# Mutating a nanobody against head decoration protein

The target is head decoration protein: MLKRTVMHKEKLNVQVKILKSDFANYIYKDKNTNKEYLLAGTLVKAKNGEDLRETGAFVTPIGTGTQAEAVLLHDVEFKYYNDNEQATVSLEGVAYLDKLIAVGKEHPTPITVTKAELPAGITYIYKDRK

The starting nanobody, numbered sequentially along its chain: EVQLQASGGGLVQAGGSLRLSCAASGRTFSDLIMAWFRQAPGKEREFVTAIAWSPNITSYTDSVKGRFTISRDNAKNTVYLEMNSLKPEDTAVYYCATTTSDRVIPFDRPSEYDYWGQGTQVTVSS

Modelled complex:
């Protein structure tokens, strides 16, 4: 499992639900353990247009050209005995832009996002890490 | 469709300072990532620094941190590189670069930048 810190400062986090089938192209598989994860830093939006400030909403990945509403805060393990997974997403705060870029490259199909697709409630810094 | 003109290079003694400018024409680039790269004789082009759409979103290669400062003036479509405490190792041709892609790119990868200036020579004598 990859551990990563994607937020420099957290201001508003909420709990959401994740259905594995909604994230099929985003699943990271650990080769040593065969466990499957959705990685921290993944950009998401409400599945059915619900207000994410209300708890219990499902999220999906964003479509091309669609502005995200939140950033996944922690890696989420998909367990075969669960119908869905609970997760924390950040709606407001300061994120590490370099970490969001790195997560996009780790998807099974690498993803780059545009500035317009980034969530509106989050601002960014770039931390140069070797 | 974008042209970049780098200027401000020259000969300077070690410990001295220079300010490089990179002026863009052809479009407004306030949302674009602008970068400086440099190439010394016999070496590969290397990343120096970059600035994105916010002045807080900057990156510096380790050897220039604390000595170089990147800034932008969106009214003039110009990016500046203030270089202080110059060392002979900073001797190189300095290139500015950008891309018109609206993708959020890794700052330090030359292959991500579509448009390059002609370069300006910086020579630091010991």
């Amino acid at each position: 499992m990859l551990k990563r810190t994607v937020m420099h400062k957290e201001k508003l986090n909420v709990q959401v639900k994740i259905l594995k089938s909604d994230f099929a192209n985003y699943i990271y598989k650990d080769k040593n353990t065969n466990k499957e994860y959705l990685l921290a830093g993944t950009l998401v939006k409400a599945k059915n247009g619900e207000d994410l400030r209300e708890t219990g909403a499902f999220v999906t990945p964003i479509g091309t050209g669609t502005q995200a509403e939140a950033v996944l805060l922690h890696d989420v393990e998909f367990k075969y005995y669960n119908d869905n997974e609970q997760a924390t997403v950040s709606l407001e705060g300061v994120a590490y832009l370099d970490k969001l870029i790195a997560v996009g490259k780790e998807h099974p199909t690498p993803i780059t996002v545009t500035k317009a697709e980034l969530p509106a409630g989050i601002t960014y810094i770039y931390k140069d890490r070797k | 469709e974008v042209q970049l003109q780098a200027s401000g290079g020259g000969l300077v003694q070690a410990g001295g300072s220079l300010r490089l400018s990179c002026a863009a024409s052809g479009r407004t680039f306030s949302d674009l990532i602008m970068a400086w790269f440099r190439q010394a004789p016999g070496k590969e082009r290397e990343f120096v620094t970059a600035i994105a759409w916010s002045p807080n979103i900057t990156s510096y290669t380790d050897s220039v941190k604390g000595r170089f400062t990147i800034s932008r003036d969106n009214a003039k479509n110009t990016v500046y590189l203030e270089m202080n405490s110059l060392k002979p190792e900073d001797t190189a041709v300095y290139y500015c670069a950008t891309t018109t892609s609206d993708r959020v790119i890794p700052f330090d990868r030359p292959s991500e930048y579509d448009y390059w200036g002609q370069g300006t020579q910086v020579t630091v004598s010991s």

All structures and binding changes here are computed predictions, not measurements.

## Round 1: V104A

V104A: predicted binding deteriorates sharply versus the starting design, our first reference. In the binder's CDR3 loop, Val104 nestles against the target's Leu97, Ile101, Val113 and Thr114, and forms a backbone-to-backbone hydrogen bond with Val113. With alanine, the model finds no convincing way to dock the binder. Alanine offers the same backbone but two fewer methyl groups, so the likely cause is an underfilled hydrophobic patch. Val104 stays.

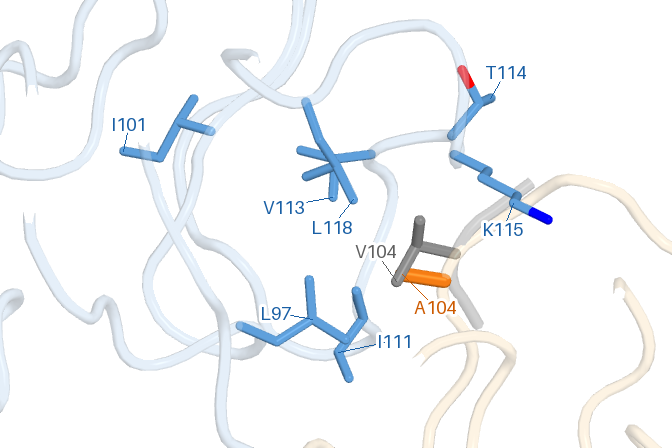
V104A beside target Leu97, Ile101 and Val113, with the old side chain in gray, the new one in orange and target residues in blue. Here and below, any dashes link polar atoms that lie close in one sampled model; a bond that most other predictions lack is treated as absent in the text.

## Round 2: S59Q, D102L and F107S

Next come S59Q, D102L and F107S. Verdict: a large predicted loss. In the reference, Ser59 of CDR2 and Phe107 of CDR3 both rest on target Tyr126, while the binder's Asp102 lies against target Thr114 and hydrogen-bonds to Lys115, backbone to backbone. The variant cannot be placed reliably and is dropped. Removing an aromatic ring beside Tyr126 could be costly, but we cannot separate the three mutations.

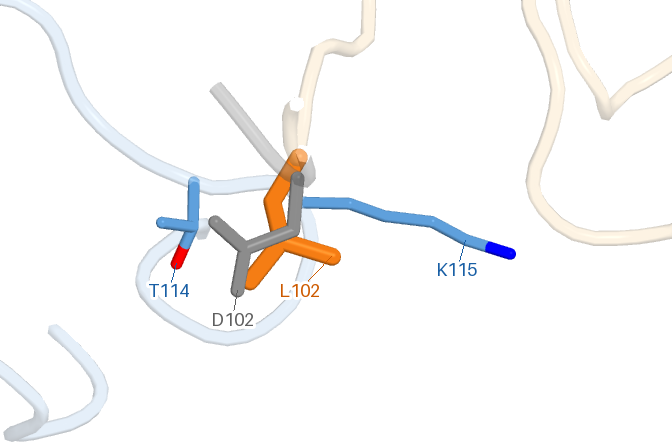
D102L near target Thr114 and Lys115, with the variant laid onto the earlier design's pose.

## Round 3: R109Y

With R109Y, the binder's predicted hold on the target tightens. Arg109 in CDR3 puts a positive charge close to Lys105, a positive residue on a target helix. Tyr109 is neutral and makes no lasting contact with the target, so the gain probably comes from relieving repulsion. A mutation can help without adding a contact. This variant becomes the reference.

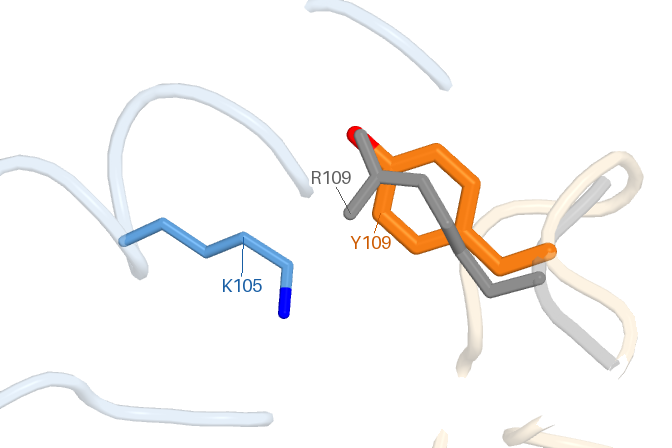
R109Y and target Lys105.

## Round 4: D31W, D102R and V104I

D31W, D102R and V104I: modelled binding falls far below the reference, and no dependable complex emerges. Tryptophan removes the charge that CDR1's Asp31 uses in a salt bridge with target Lys115. Arginine at binder position 102 would bring a positive charge near that same lysine, and isoleucine adds bulk where Val104 meets target Leu97 and Ile101. Any of these could hurt, and none is kept.

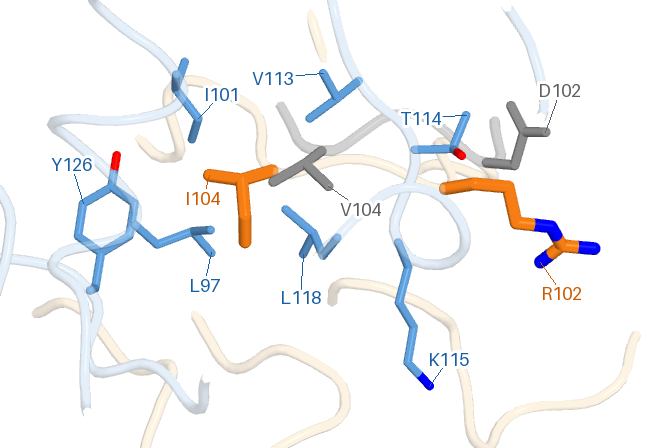
V104I and D102R overlaid on the earlier pose, with target Leu97, Ile101, Thr114 and Lys115.

## Round 5: I105P and F107G

For I105P with F107G, the verdict is a large predicted loss. The binder's Ile105 only grazes target Ile101, whereas Phe107 leans on target Tyr126 and makes a backbone hydrogen bond to it. The variant's placement is uncertain. Proline restricts the backbone, while glycine frees it and removes the ring, so the pair may disturb both the shape and the packing of CDR3. The reference stands.

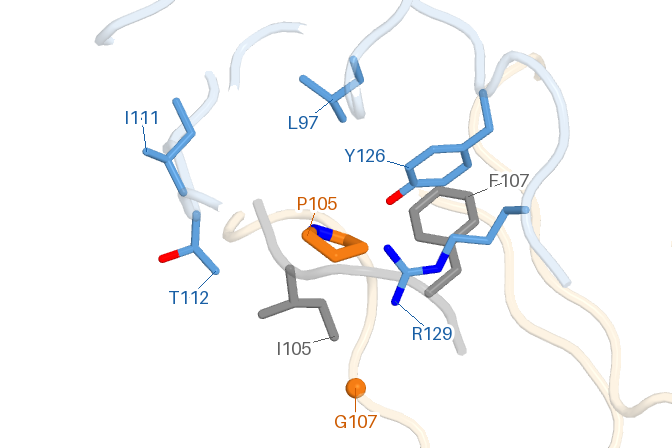
I105P and F107G with target Leu97, Thr112 and Tyr126.

## Round 6: S59E

With S59E, the computed hold on the target is essentially unchanged. Like serine, the binder's Glu59 touches target Tyr126, but it also reaches Lys127 and forms a salt bridge there. The added contact brings no clear benefit, perhaps because pairing the charges only just repays the cost of taking water away from them. The reference keeps Ser59.

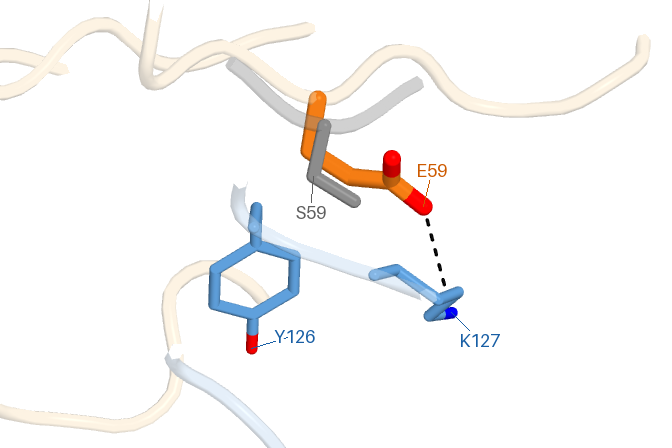
S59E beside target Tyr126 and Lys127.

## Round 7: N56Q, S59T and F107G

N56Q, S59T and F107G: predicted binding deteriorates greatly, leaving no credible bound arrangement. In the reference, CDR2's Asn56 brushes target Tyr124 and Ile125, while Ser59 and Phe107 contact target Tyr126. The first two mutations are chemically mild, which makes the missing ring the natural suspect, although this round does not isolate it. All three are discarded.

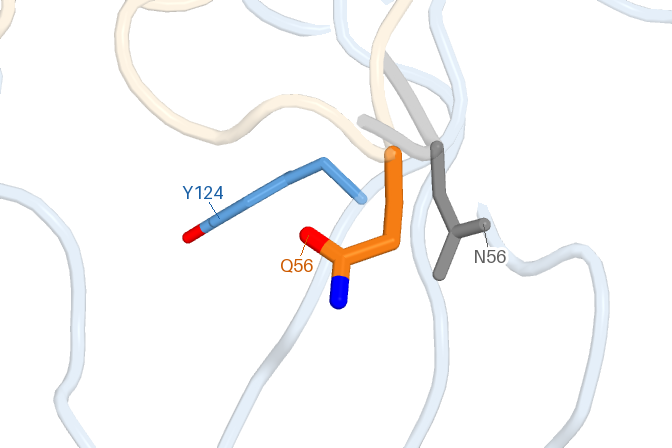
N56Q near target Tyr124, with the variant superimposed on the earlier pose.

## Round 8: F107Y

Now consider F107Y. Verdict: a large predicted loss. Phe107 meets target Tyr126 through both packing and a backbone hydrogen bond. Tyrosine adds only a hydroxyl, yet the model can no longer settle on a complex. We can infer that the site, near target Leu97 and Ile101, may lack room or a polar partner for that group. Phe107 is retained.

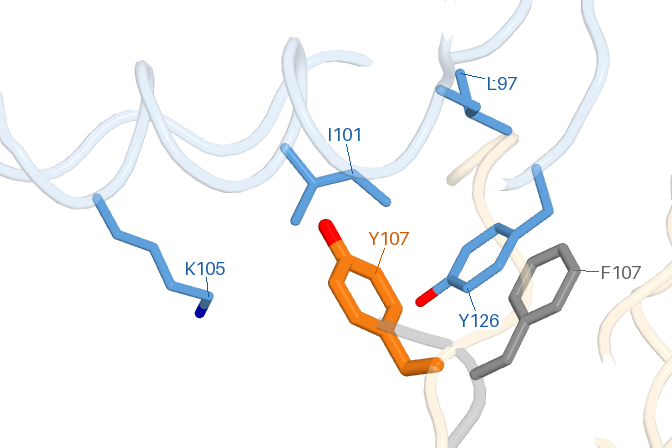
F107Y laid onto the earlier pose, among target Leu97, Ile101, Lys105 and Tyr126.

## Round 9: R103L and D108L

With R103L and D108L, the predicted hold loosens drastically. In the reference CDR3, Arg103 lies against target Thr112, and Asp108 makes only glancing contact with target Tyr126. The variant has no trustworthy docked structure, and those modest contacts do not explain so large an effect. The reference is unchanged.

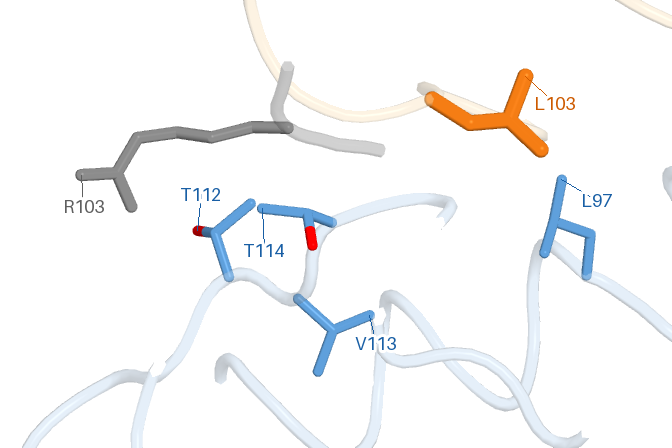
R103L overlaid on the earlier pose, near target Thr112, Val113 and Thr114.

## Round 10: I57L, S59E and T99N

I57L, S59E and T99N: predicted binding improves over the reference. In CDR2, Ile57 contacts target Tyr124 and Tyr126; leucine, which branches farther from the backbone, also reaches Leu97 and Ile125. Glu59 keeps serine's contact with Tyr126 and adds salt bridges to target Lys127 and Arg129. Position 99 in CDR3 has no stable contact before or after.

Elsewhere, the binder's Trp53 gains contact with target Tyr124 and its Phe107 with Leu97, although framework Lys65 now sits near the like-charged target Arg129. S59E alone is neutral in round 6, so broader hydrophobic packing is a plausible contributor, but the credit belongs to the combination. All three enter the reference.

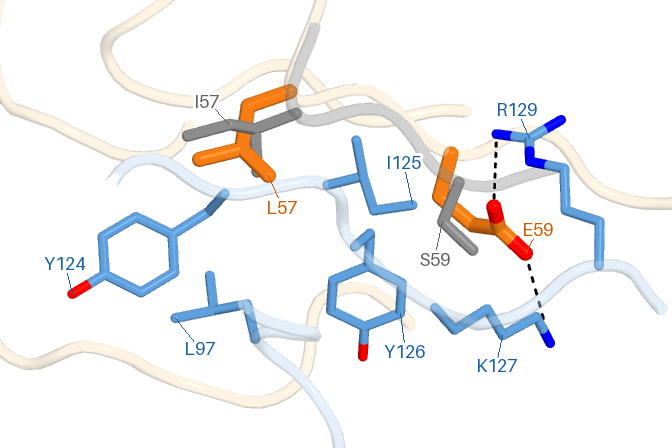
I57L and S59E with target Leu97, Tyr124, Ile125, Tyr126, Lys127 and Arg129.

## Round 11: D102E and Y109E

For D102E with Y109E, the verdict is a predicted gain. The binder's Glu102 preserves the backbone hydrogen bond to target Lys115 but gives up aspartate's packing against Thr114. Neither tyrosine nor glutamate at 109 contacts the target consistently, so direct contacts do not explain the improvement. Added negative charge may suit a surface bearing Lys105 and Lys115. Both mutations are carried forward.

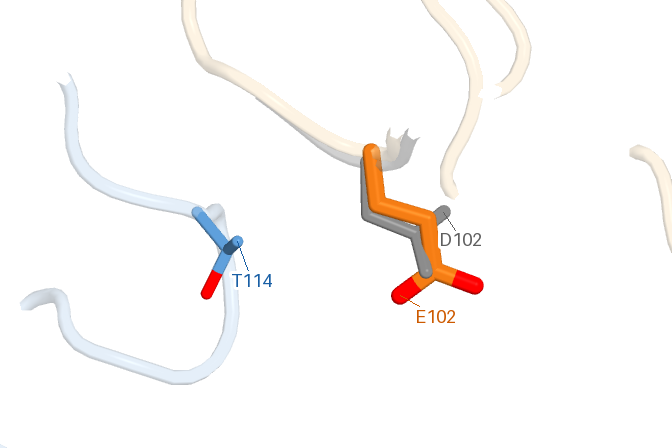
D102E beside target Thr114.

## Round 12: E59S and R103E

With E59S and R103E, the modelled hold loosens. Ser59 still touches target Tyr126 but loses the salt bridges to Lys127 and Arg129, while Glu103 rests on target Thr112 as arginine does. The binder's Trp53 picks up target Leu97, and its Asp62 forms a salt bridge with target Lys130, without making up the difference. The lost bridges may be responsible, though the charge reversal at 103 could contribute. Neither mutation is kept.

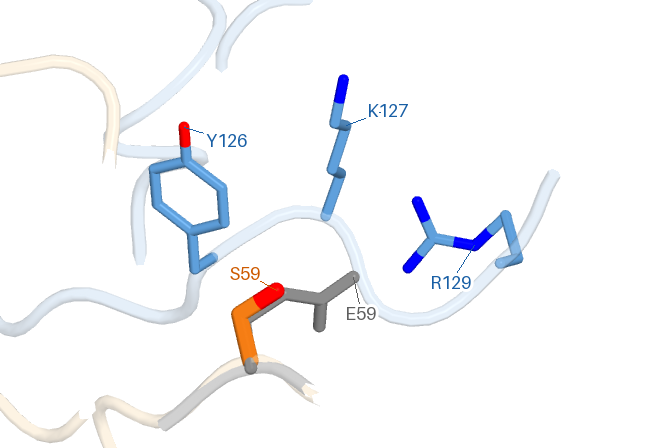
E59S with target Tyr126, Lys127 and Arg129.

## Round 13: L57P

L57P: computed binding drops far below the reference. Pro57 still meets target Tyr124, Ile125 and Tyr126, but no longer reaches Leu97, and the binder's Trp53 loses contact with Tyr124. Proline's short ring and constrained backbone probably spoil the fit of CDR2 against this target strand. Leu57 stays.

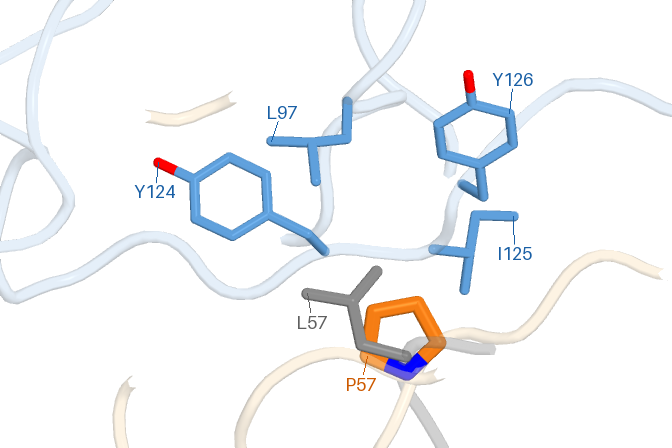
L57P beside target Leu97, Tyr124, Ile125 and Tyr126.

## Round 14: L57I and E59S

L57I and E59S restore two starting residues. Verdict: a predicted loss. Ile57 now touches only target Tyr124, and Ser59 keeps Tyr126 but forfeits the salt bridges. The binder's Trp53 trades target Tyr124 for Leu97, and its Asn56 gains a hydrogen bond to the Tyr124 backbone. Since Asn99 is present in both designs, this comparison supports Leu57 and Glu59 as a pair, without dividing the credit. The reference keeps both.

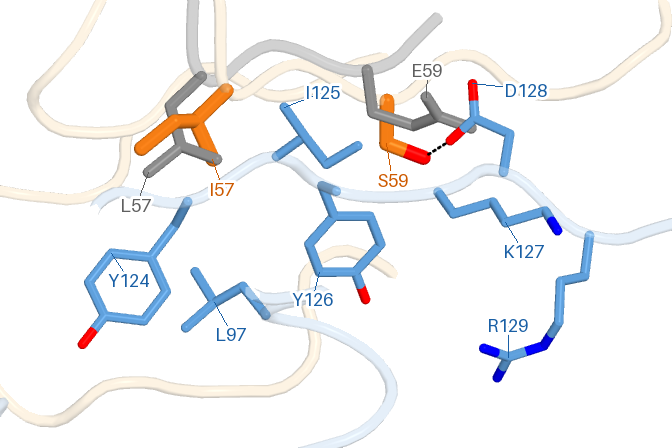
L57I and E59S with target Leu97 and the stretch from Tyr124 to Arg129.

## Round 15: L57D

With L57D, the predicted hold weakens severely, and the binder has no well-defined position on the target. Leu57 lies among target Leu97, Tyr124, Ile125 and Tyr126. Aspartate would bring a charge into this largely nonpolar setting while supplying less surface for packing, which likely explains the result. The mutation is dropped.

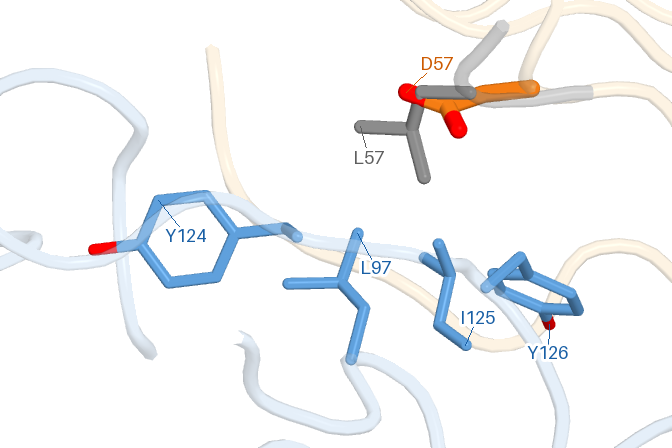
L57D with target Leu97, Tyr124, Ile125 and Tyr126.

## Round 16: T58F, R103W and V104Y

T58F, R103W and V104Y: expected binding deteriorates steeply, with no reliable complex to inspect. In the reference, CDR2's Thr58 skims target Tyr126 and Arg129, Arg103 contacts target Thr112, and Val104 occupies the patch around target Leu97 and Ile101. Three large aromatic side chains may crowd the interface, particularly at 104, but none is tested alone. The reference stands.

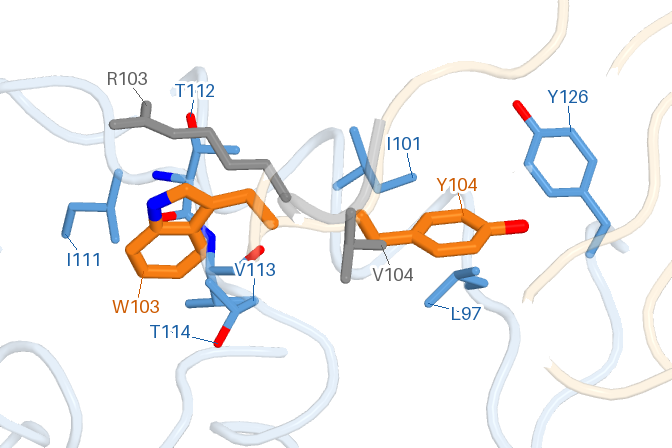
V104Y and R103W superimposed on the earlier pose, with target Leu97, Ile101, Thr112 and Val113.

## Round 17: F107L

For F107L, the verdict is a predicted loss. The binder's Leu107 maintains the packing and backbone hydrogen bond with target Tyr126, but loses phenylalanine's contact with Leu97. A smaller hydrophobic side chain seems enough to preserve the binding mode, while the ring better spans both target residues. Phe107 remains.

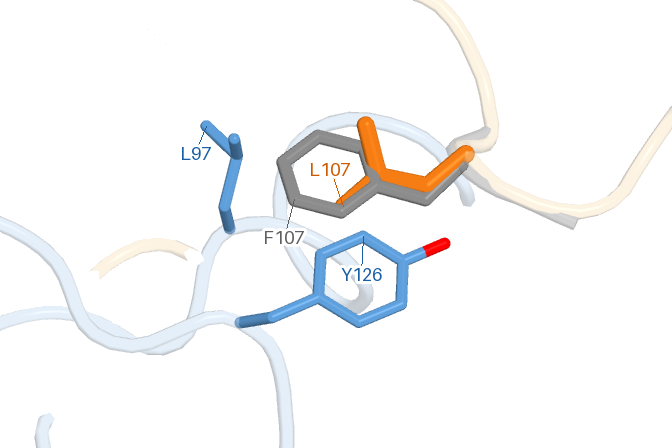
F107L with target Leu97 and Tyr126.

## What this target wants from a binder

The best design is the one from round 11. It carries I57L, S59E, T99N, D102E and R109E, and is predicted to bind far better than the start.

Its sequence: EVQLQASGGGLVQAGGSLRLSCAASGRTFSDLIMAWFRQAPGKEREFVTAIAWSPNLTEYTDSVKGRFTISRDNAKNTVYLEMNSLKPEDTAVYYCATNTSERVIPFDEPSEYDYWGQGTQVTVSS

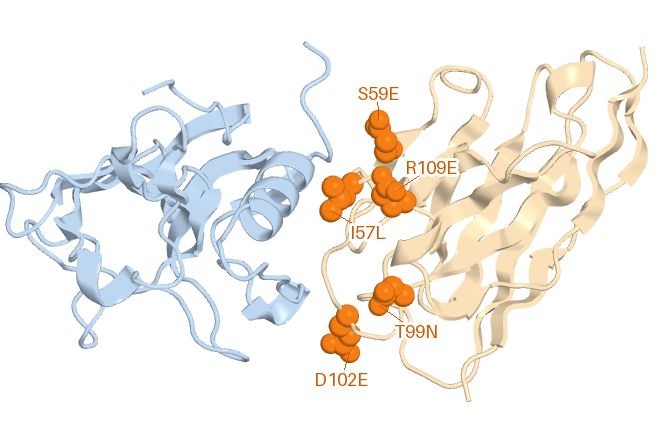
The final complex, with the target in pale blue, the binder in pale orange and side chains that differ from the start as orange spheres.

The predictions favor a closely fitted hydrophobic core. The binder's Val104 covers target Leu97, Ile101 and Val113, its Phe107 spans Leu97 and Tyr126, and its Leu57 links Leu97 to the stretch from Tyr124 to Tyr126. Binder Trp53 and Pro106 add packing, though neither is tested by mutation. Backbone hydrogen bonds from binder positions 102 and 104 fasten CDR3 to target Lys115 and Val113.

Around that core, the predictions favor acidic binder residues facing the target's positive charges: Asp31 pairs with Lys115, Glu112 with Lys105, and Glu59 with Lys127 and Arg129. Glu59 is favored together with Leu57, having shown no clear benefit alone. At binder position 109, a neutral or acidic residue appears preferable to arginine.

The changes to avoid, by these predictions, are shrinking Val104, putting proline or aspartate at 57, replacing Phe107 even with tyrosine or leucine, and placing a positive charge beside target Lys105.